# Recognition of a FeoA family protein by an antibody Fv

The surface covered on this FeoA family protein from Alphaproteobacteria spans helices, strands and loops. The helices present aliphatic side chains among arginines and a glutamate, while the strands and loops offer alanines, prolines and a valine alongside polar and charged groups.

Target sequence: MTARICLGDTPCGFCGTIAAITVDGAHNGIPPAEIERRLLELGFVEGARVEVLHEGPVGKDPIAVRVDNATIALRRREAMSILVV

Starting Fv: VH: EVQLVESGGGLVQPGGSLRLSCVASGLTISDHAMSWVRQAPGKGLEWVSAISDDGGSTYYSDSVKGRFTISRDSSMNTLYLQMDSLRVEDTAVYFCARLISPLPDLFGTGEERKDYWGQGTLVTVSS VL: QSVVTQPPSVSAAPGQKVTISCSGGSFDKELSVVSWYQQLPGTAPKLLIYDVKSRPSGIPDRFSGSKSGTSATLDITGLQTGDEADYYCGTGDRLTIRMVFGGGTKLTVL

Modelled complex:
């Protein structure tokens, strides 16, 4: 049983470390490997530190996430692919 | 094929009211943030209002805040702009638009990287 | 500063290059984006450039965008008479869906 949670479920102010990238299947015909590549290109890699800095006005979505020295805006549905501890 | 068709424009006196409609096809209004953009005759573009994709947040420019109300009807796939307390400076062509998303398109095939615009409906406010 | 400034007009001969600037605003620059729109007379705007420098499908590479500091530019090379139009920059915020358009630039091709 893993104690990991999805970044997409975390509150504003969360700080943690990326434990894994887990893409749950193809989206719009785009294979999981390509989605993972897109996340890596943005800096979401295992062991990277992340912080949820801000939330958007609707449904606390999207989130502004600091990963290392970059600030990236993600929808929470996209951040569900990022497991954190 | 995405199509946005505005209607409801016309001539109205200052202080009057008008409701604009934008019927979408090929695009589900309730899946997207939607905007109204206007252009006074011979002038530039002015963003007027937007509604979030889930309908929970609405946004207005300072020039229309308190007088205009954006809303939508998912069952009719229609975006609305209720315009009250109209002024001469509200005279413009009003466009319904799905403007490009500023977010990364991690699951997209490029669909989020396109704008869609209607052809506009003219509102004239004069006495 | 919430005002977005563009020159009111620019002109150049066919085949030449023109640069249109877009500046201003007090937005959080990390989350700000810039788009460029072309509007031919009597038509709805057409997206030329999004996310500072990216081109939608169908936009030729003689249209290019860039950003430096608090200023963004649209470059048009190989000017054609059909490029004569109004050009608008639009600035927005990745966390909200608000947008601010520049005042527009009228491009005249000789």
């Amino acid at each position: 049983m893993t104690a990991r949670i999805c970044l997409g479920d975390t509150p504003c102010g969360f700080c943690g470390t990326i434990a894994a990238i887990t893409v749950d299947g193809a989206h719009n015909g785009i294979p999981p490997a390509e989605i993972e590549r897109r996340l890596l290109e943005l800096g979401f890699v295992e062991g990277a530190r992340v912080e949820v800095l801000h939330e958007g006005p609707v449904g606390k979505d999207p989130i502004a996430v600091r990963v290392d020295n970059a600030t990236i805006a993600l929808r929470r549905r996209e951040a569900m692919s990022i497991l954190v501890v | 094929e995405v199509q946005l068709v505005e209607s409801g424009g016309g001539l109205v006196q200052p202080g009057g009211s008008l409701r604009l409609s934008c019927v979408a096809s090929g695009l589900t209004i309730s899946d997207h943030a939607m905007s109204w953009v206007r252009q006074a005759p011979g002038k530039g573009l002015e963003w007027v209002s937007a509604i979030s994709d889930d309908g929970g947040s609405t946004y207005y420019s300072d020039s229309v805040k308190g007088r205009f109300t954006i809303s939508r009807d998912s069952s009719m796939n229609t975006l609305y702009l209720q315009m009250d307390s109209l002024r001469v400076e509200d005279t413009a062509v009003y466009f319904c638009a799905r403007l490009i998303s500023p977010l990364p398109d991690l699951f997209g095939t490029g669909e989020e990287r396109k704008d869609y615009w209607g052809q506009g409906t003219l509102v004239t406010v004069s006495s | 500063q919430s005002v977005v400034t563009q020159p009111p007009s620019v002109s150049a001969a066919p085949g030449q290059k023109v640069t249109i600037s877009c500046s201003g605003g007090s937005f959080d620059k990390e989350l700000s984006v810039v788009s460029w729109y072309q509007q031919l007379p009597g038509t709805a705007p057409k997206l030329l450039i999004y996310d500072v420098k990216s081109r939608p499908s169908g936009i030729p590479d003689r249209f290019s965008g860039s950003k430096s500091g608090t200023s963004a530019t649209l470059d048009i090379t190989g000017l054609q008479t059909g490029d004569e139009a109004d050009y608008y920059c639009g600035t927005g915020d990745r966390l909200t869906i608000r947008m601010v358009f520049g005042g527009g630039t009228k491009l005249t091709v000789l």

All structures and binding effects described here come from computational prediction, not from experiment. Numbering is sequential along each chain. Binder residues carry the prefix VH or VL, and residues without one belong to the target. Each mutant is built on, and compared with, the best design so far, called the working design.

## VH CDR-H2 and the surroundings of Arg75

VH S52T leaves predicted affinity about the same. The serine in CDR-H2 has no steady contact with the target, and threonine, one methyl group larger, only grazes Arg75. The change is not kept.

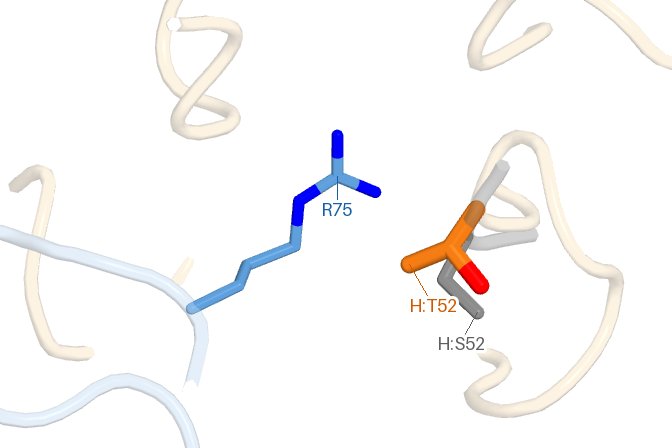
VH S52T near Arg75, with the old binder laid onto the new pose, the old side chain in gray, the new one in orange and the target residue in blue. The close-ups each come from a single predicted structure, whose polar contacts are dashed; some don't hold up in repeat predictions, and the text doesn't count them.

VH Y59F/L103V also makes little difference to predicted binding. VH Tyr59 loses a faint contact with Pro57 on becoming phenylalanine. In CDR-H3, VH Leu103 rests against Pro62, Ala73 and Arg75, whereas the shorter valine reaches only the first two. Elsewhere, VL Leu31 picks up His54. The starting Fv remains the working design.

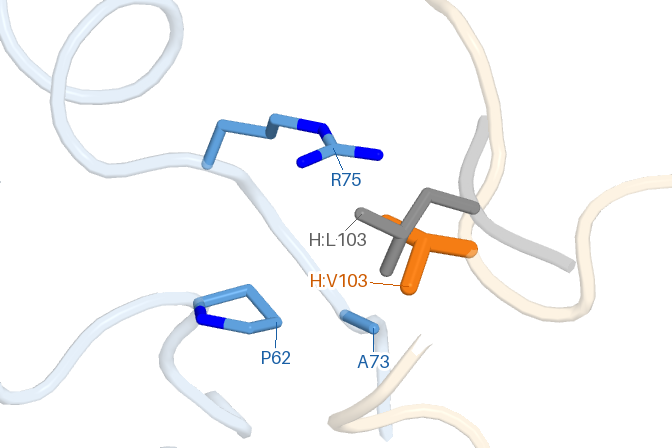
VH L103V with Pro62, Ala73 and Arg75.

With VH D54M, predicted affinity is again essentially unchanged. A marginal contact with Val58 gives way to an equally marginal one with Arg77. VL Leu95 gains Ile63 and VL Thr96 gains Pro57, without evident benefit, and the mutant is set aside.

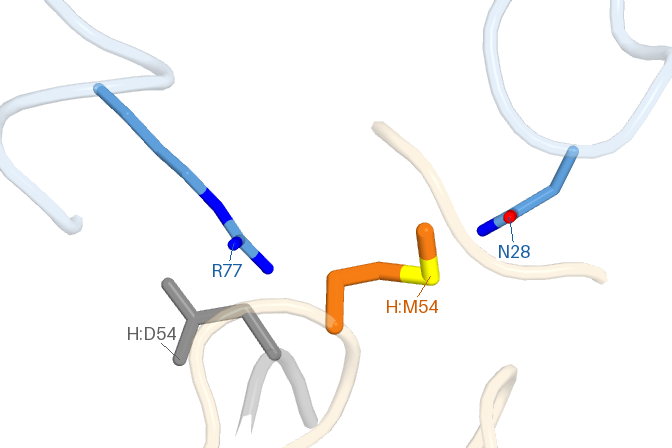
VH D54M with Asn28 and Arg77, the old binder overlaid on the new pose.

VH D54E/S57Y is predicted to stabilize the complex. Both original residues merely skim the target loop around Val58. VH Glu54 now makes a backbone hydrogen bond with Arg75 and lies against Arg77, while the ring of VH Tyr57 covers Val58, Gly59 and Asp61. VH Tyr59 and VH Pro104 also gain packing, although VH Leu103 leaves Ala73 and VH Asp105 loses its bond to Arg38. The longer side chains plausibly close a gap, but this mutant cannot divide the credit between them. Both changes enter the working design.

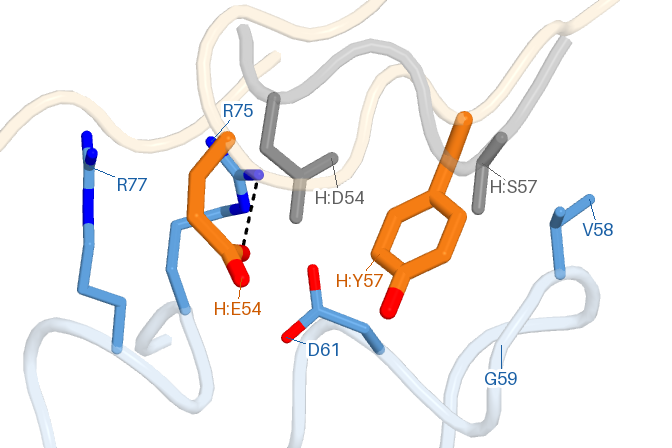
VH D54E/S57Y with Val58, Gly59, Asp61, Arg75 and Arg77, the old binder overlaid on the new pose.

## VH CDR-H3 across the strands and helices

Predicted binding is weaker for VH P104I. The proline nestles against Pro62, Ala73 and Arg75, and isoleucine exchanges all of this for a slight touch on Glu78. The compact ring, which also restricts the backbone, probably helps seat the loop. Proline stays.

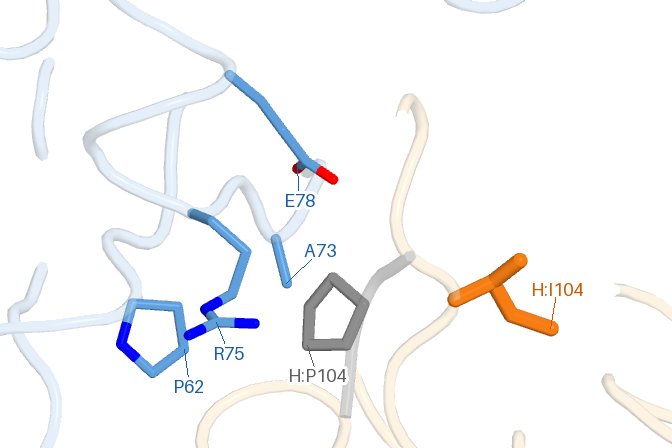
VH P104I with Pro62, Ala73, Arg75 and Glu78.

VH F107Y lowers predicted affinity and is discarded. The phenylalanine sits among His27, Ile35, Arg77 and Glu78. Tyrosine gives up that packing to lean on Asn28 and hydrogen-bond with it. Its hydroxyl may be hard to accommodate in the original site, and further bonds to Asn28 from VH Asp31 and VH Asp53 do not appear to compensate.

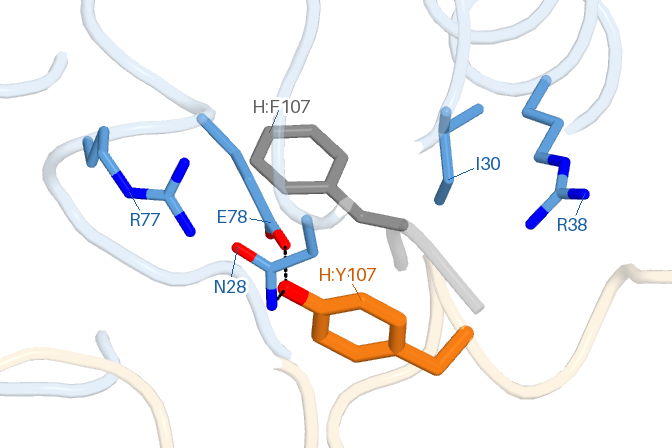
VH F107Y with Asn28, Ile30, Arg38, Arg77 and Glu78, the old binder overlaid on the new pose.

For VH L103I, predicted affinity is higher, and the change is carried forward. The contacts do not explain why: isoleucine touches Arg75 more lightly than leucine does, and VH Phe107 loses both its backbone bond with Asn28 and its contact with Arg77. Branching next to the backbone might favor a useful loop shape, but that is conjecture.

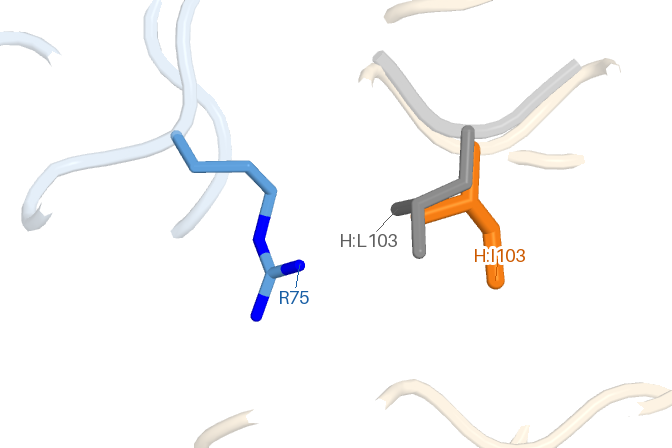
VH L103I beside Arg75.

## The Asp61 loop and the site around Glu78

VH S52D is predicted to destabilize the complex. Where serine only brushes Arg75, aspartate forms a salt bridge with it, but also brings a negative charge close to Asp61. VH Glu54 loses its bond with Arg75, and VH Asp105 its salt bridge with Arg77. Since neutral threonine is tolerated here in the starting Fv, charge is the likelier problem. Serine is retained.

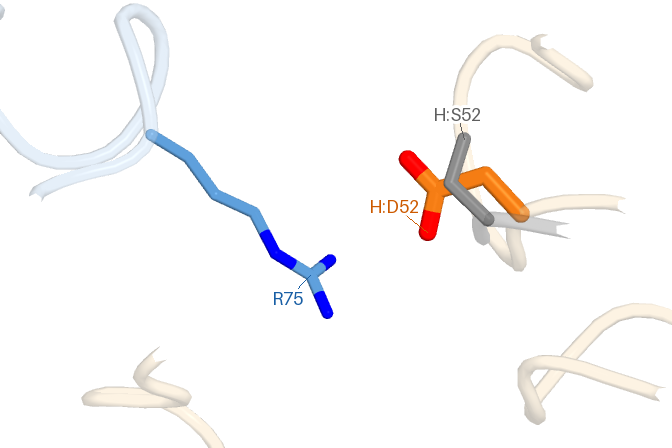
VH S52D beside Arg75.

Predicted binding is much weaker with VH Y57P/L106I, and neither change is kept. Proline scarcely reaches Val58 and Asp61, which the tyrosine covers. In CDR-H3, isoleucine preserves the backbone bonds of VH Leu106 with Arg38 and Glu78, but trades packing against Arg38 for Leu74. Losing the aromatic ring and constraining CDR-H2 are plausible costs, though the two changes are not separated.

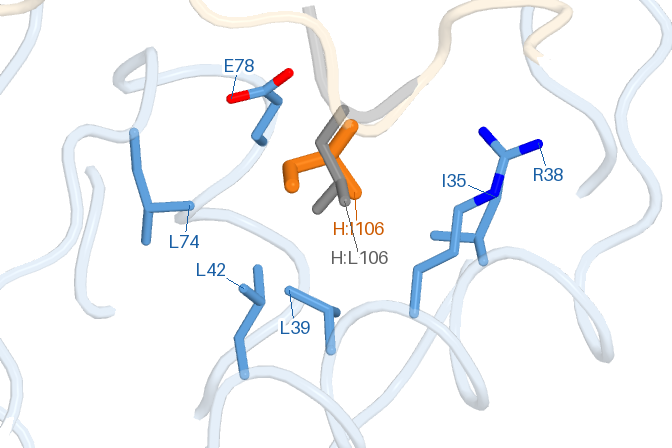
VH L106I with Ile35, Arg38, Leu39, Leu42, Leu74 and Glu78.

The mutant VH Y57W/VL E30I has far lower predicted affinity. Tryptophan still covers Val58 and Gly59 but misses Asp61. In CDR-L1, isoleucine stays against Thr71, yet cannot replace the salt bridge from VL Glu30 to Arg66 or its hydrogen bond to Thr71. Those polar losses may matter most, but either change could be responsible. The working design stands.

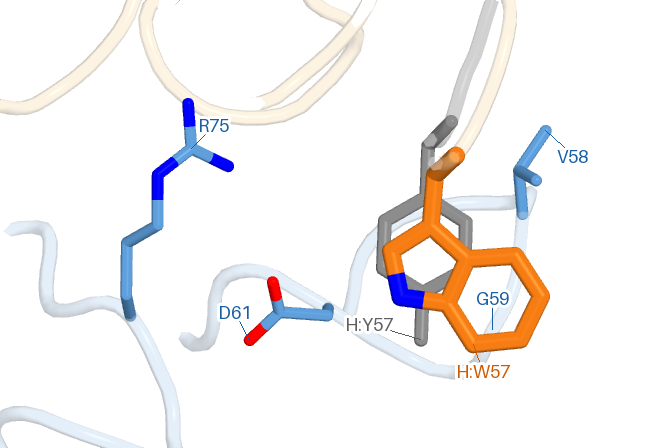
VH Y57W with Val58, Gly59, Asp61 and Arg75.

VH L106N makes predicted binding much stronger and joins the working design. Leucine lies against Arg38, Leu39 and Glu78 and can hydrogen-bond only through its backbone. Asparagine lies against Leu42 and Glu78, keeps the backbone bond with Glu78 though not with Arg38, and adds side-chain bonds to Glu78 and the backbone of Ala73. VH Phe107 takes over the contact with Leu39. The amide, similar in size to the side chain it replaces, apparently satisfies polar groups that a hydrocarbon cannot.

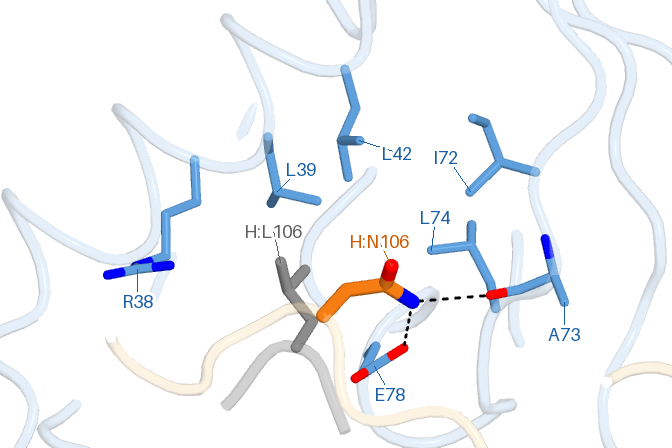
VH L106N with Arg38, Leu39, Leu42, Ile72, Ala73, Leu74 and Glu78.

The reversion VH Y57S gives lower predicted affinity. Serine reaches Val58 but not Gly59 or Asp61, and VL Leu31 loses Ala64 and Ile72. Because VH Glu54 remains in place, this mutant indicates that the tyrosine contributes in its own right, so it stays.

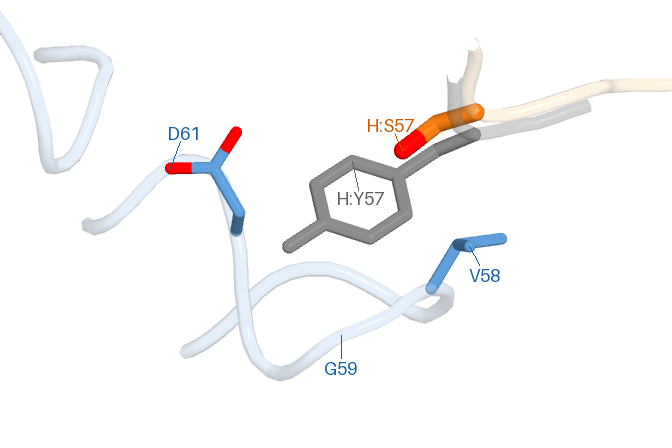
VH Y57S with Val58, Gly59 and Asp61.

## VL CDR-L3 at His54

VL L95E is predicted to destabilize the complex severely and is dropped. Leucine rests on His54 and Glu55. Glutamate holds on to His54 and adds a hydrogen bond there, but loses Glu55. The disturbance extends to CDR-H2, where VH Asp53 loses its salt bridge with Arg77 and VH Glu54 comes close to the like-charged Asp61. A carboxylate probably suits the neighborhood of Glu55 poorly, even with a bonding partner at hand.

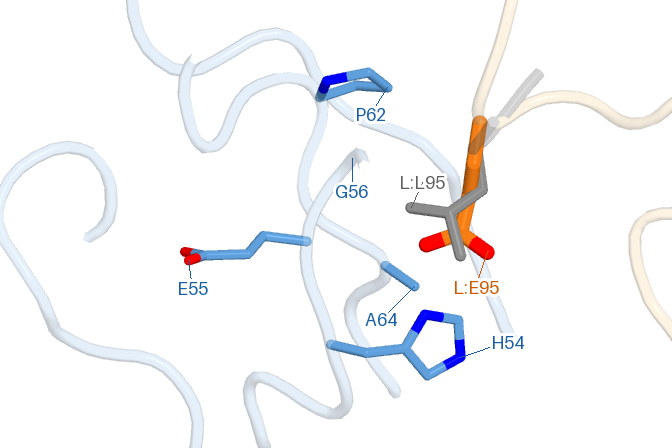
VL L95E with His54, Glu55, Gly56, Pro62 and Ala64.

## The flanks of the CDR-H3 tip

Predicted affinity holds roughly level with VH T109Q. Threonine lightly touches Ile30 and Arg38, while the longer glutamine settles against Glu34. The position seems peripheral, and the change is not adopted.

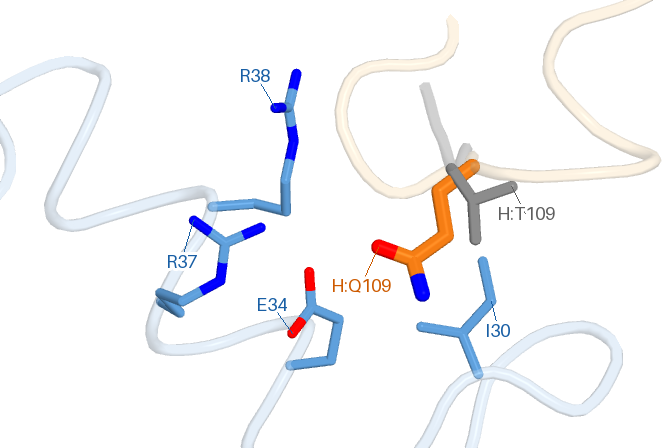
VH T109Q with Ile30, Glu34, Arg37 and Arg38.

VH P104W leaves predicted binding far weaker. Despite its size, tryptophan only grazes Arg75 and Glu78, forfeiting the close fit of proline to Pro62, Ala73 and Arg75. VH Glu54 and VH Tyr57 lose contacts too. Together with the isoleucine mutant, this suggests that shape matters more here than hydrophobic bulk. Proline is kept.

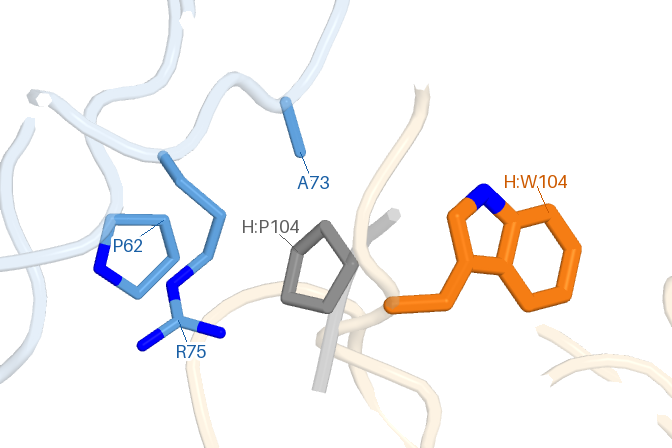
VH P104W with Pro62, Ala73 and Arg75.

## The interface as a whole

The best design carries VH D54E/S57Y/L103I/L106N with an unchanged VL. Its predicted affinity is far higher than that of the starting Fv, and its interface is modelled with confidence.

Final Fv: VH: EVQLVESGGGLVQPGGSLRLSCVASGLTISDHAMSWVRQAPGKGLEWVSAISDEGGYTYYSDSVKGRFTISRDSSMNTLYLQMDSLRVEDTAVYFCARLISPIPDNFGTGEERKDYWGQGTLVTVSS VL: QSVVTQPPSVSAAPGQKVTISCSGGSFDKELSVVSWYQQLPGTAPKLLIYDVKSRPSGIPDRFSGSKSGTSATLDITGLQTGDEADYYCGTGDRLTIRMVFGGGTKLTVL

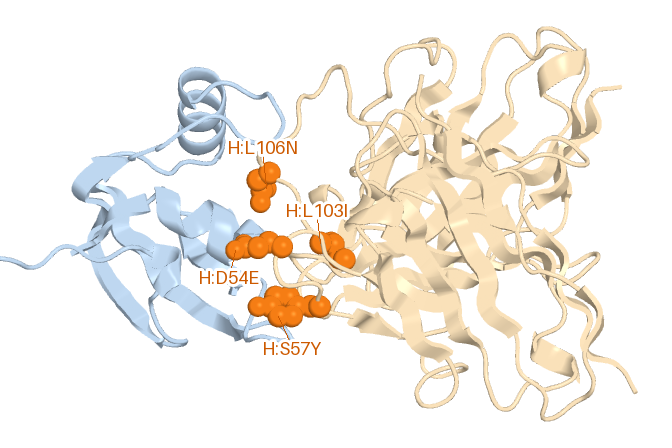
The whole final complex, with the target in pale blue, the binder in pale orange and the side chains that differ from the start as orange spheres.

In CDR-H3, the predictions favor compact VH Pro104 against Pro62, Ala73 and Arg75, the amide of VH Asn106 bonding to Ala73 and Glu78, and the nonpolar ring of VH Phe107 among His27, Ile35 and Leu39. They also prefer VH Ile103 to leucine, for reasons that remain unclear.

In CDR-H2, they favor the broad ring of VH Tyr57 over Val58, Gly59 and Asp61. Beside it, VH Asp53 and VH Glu54 engage Arg75 and Arg77, although their separate contributions are not established. VL Leu95 supplies a nonpolar contact at His54 and Glu55, and the pairing of VL Glu30 with Arg66 is probably worth preserving.

The predictions disfavor bulky replacements for VH Pro104, a hydroxyl on VH Phe107, a small residue in place of VH Tyr57, and new negative charge at VH Ser52 or VL Leu95. On this surface, an added polar bond appears to help when the surrounding packing survives and the new group brings no charge conflict with the target's acidic residues.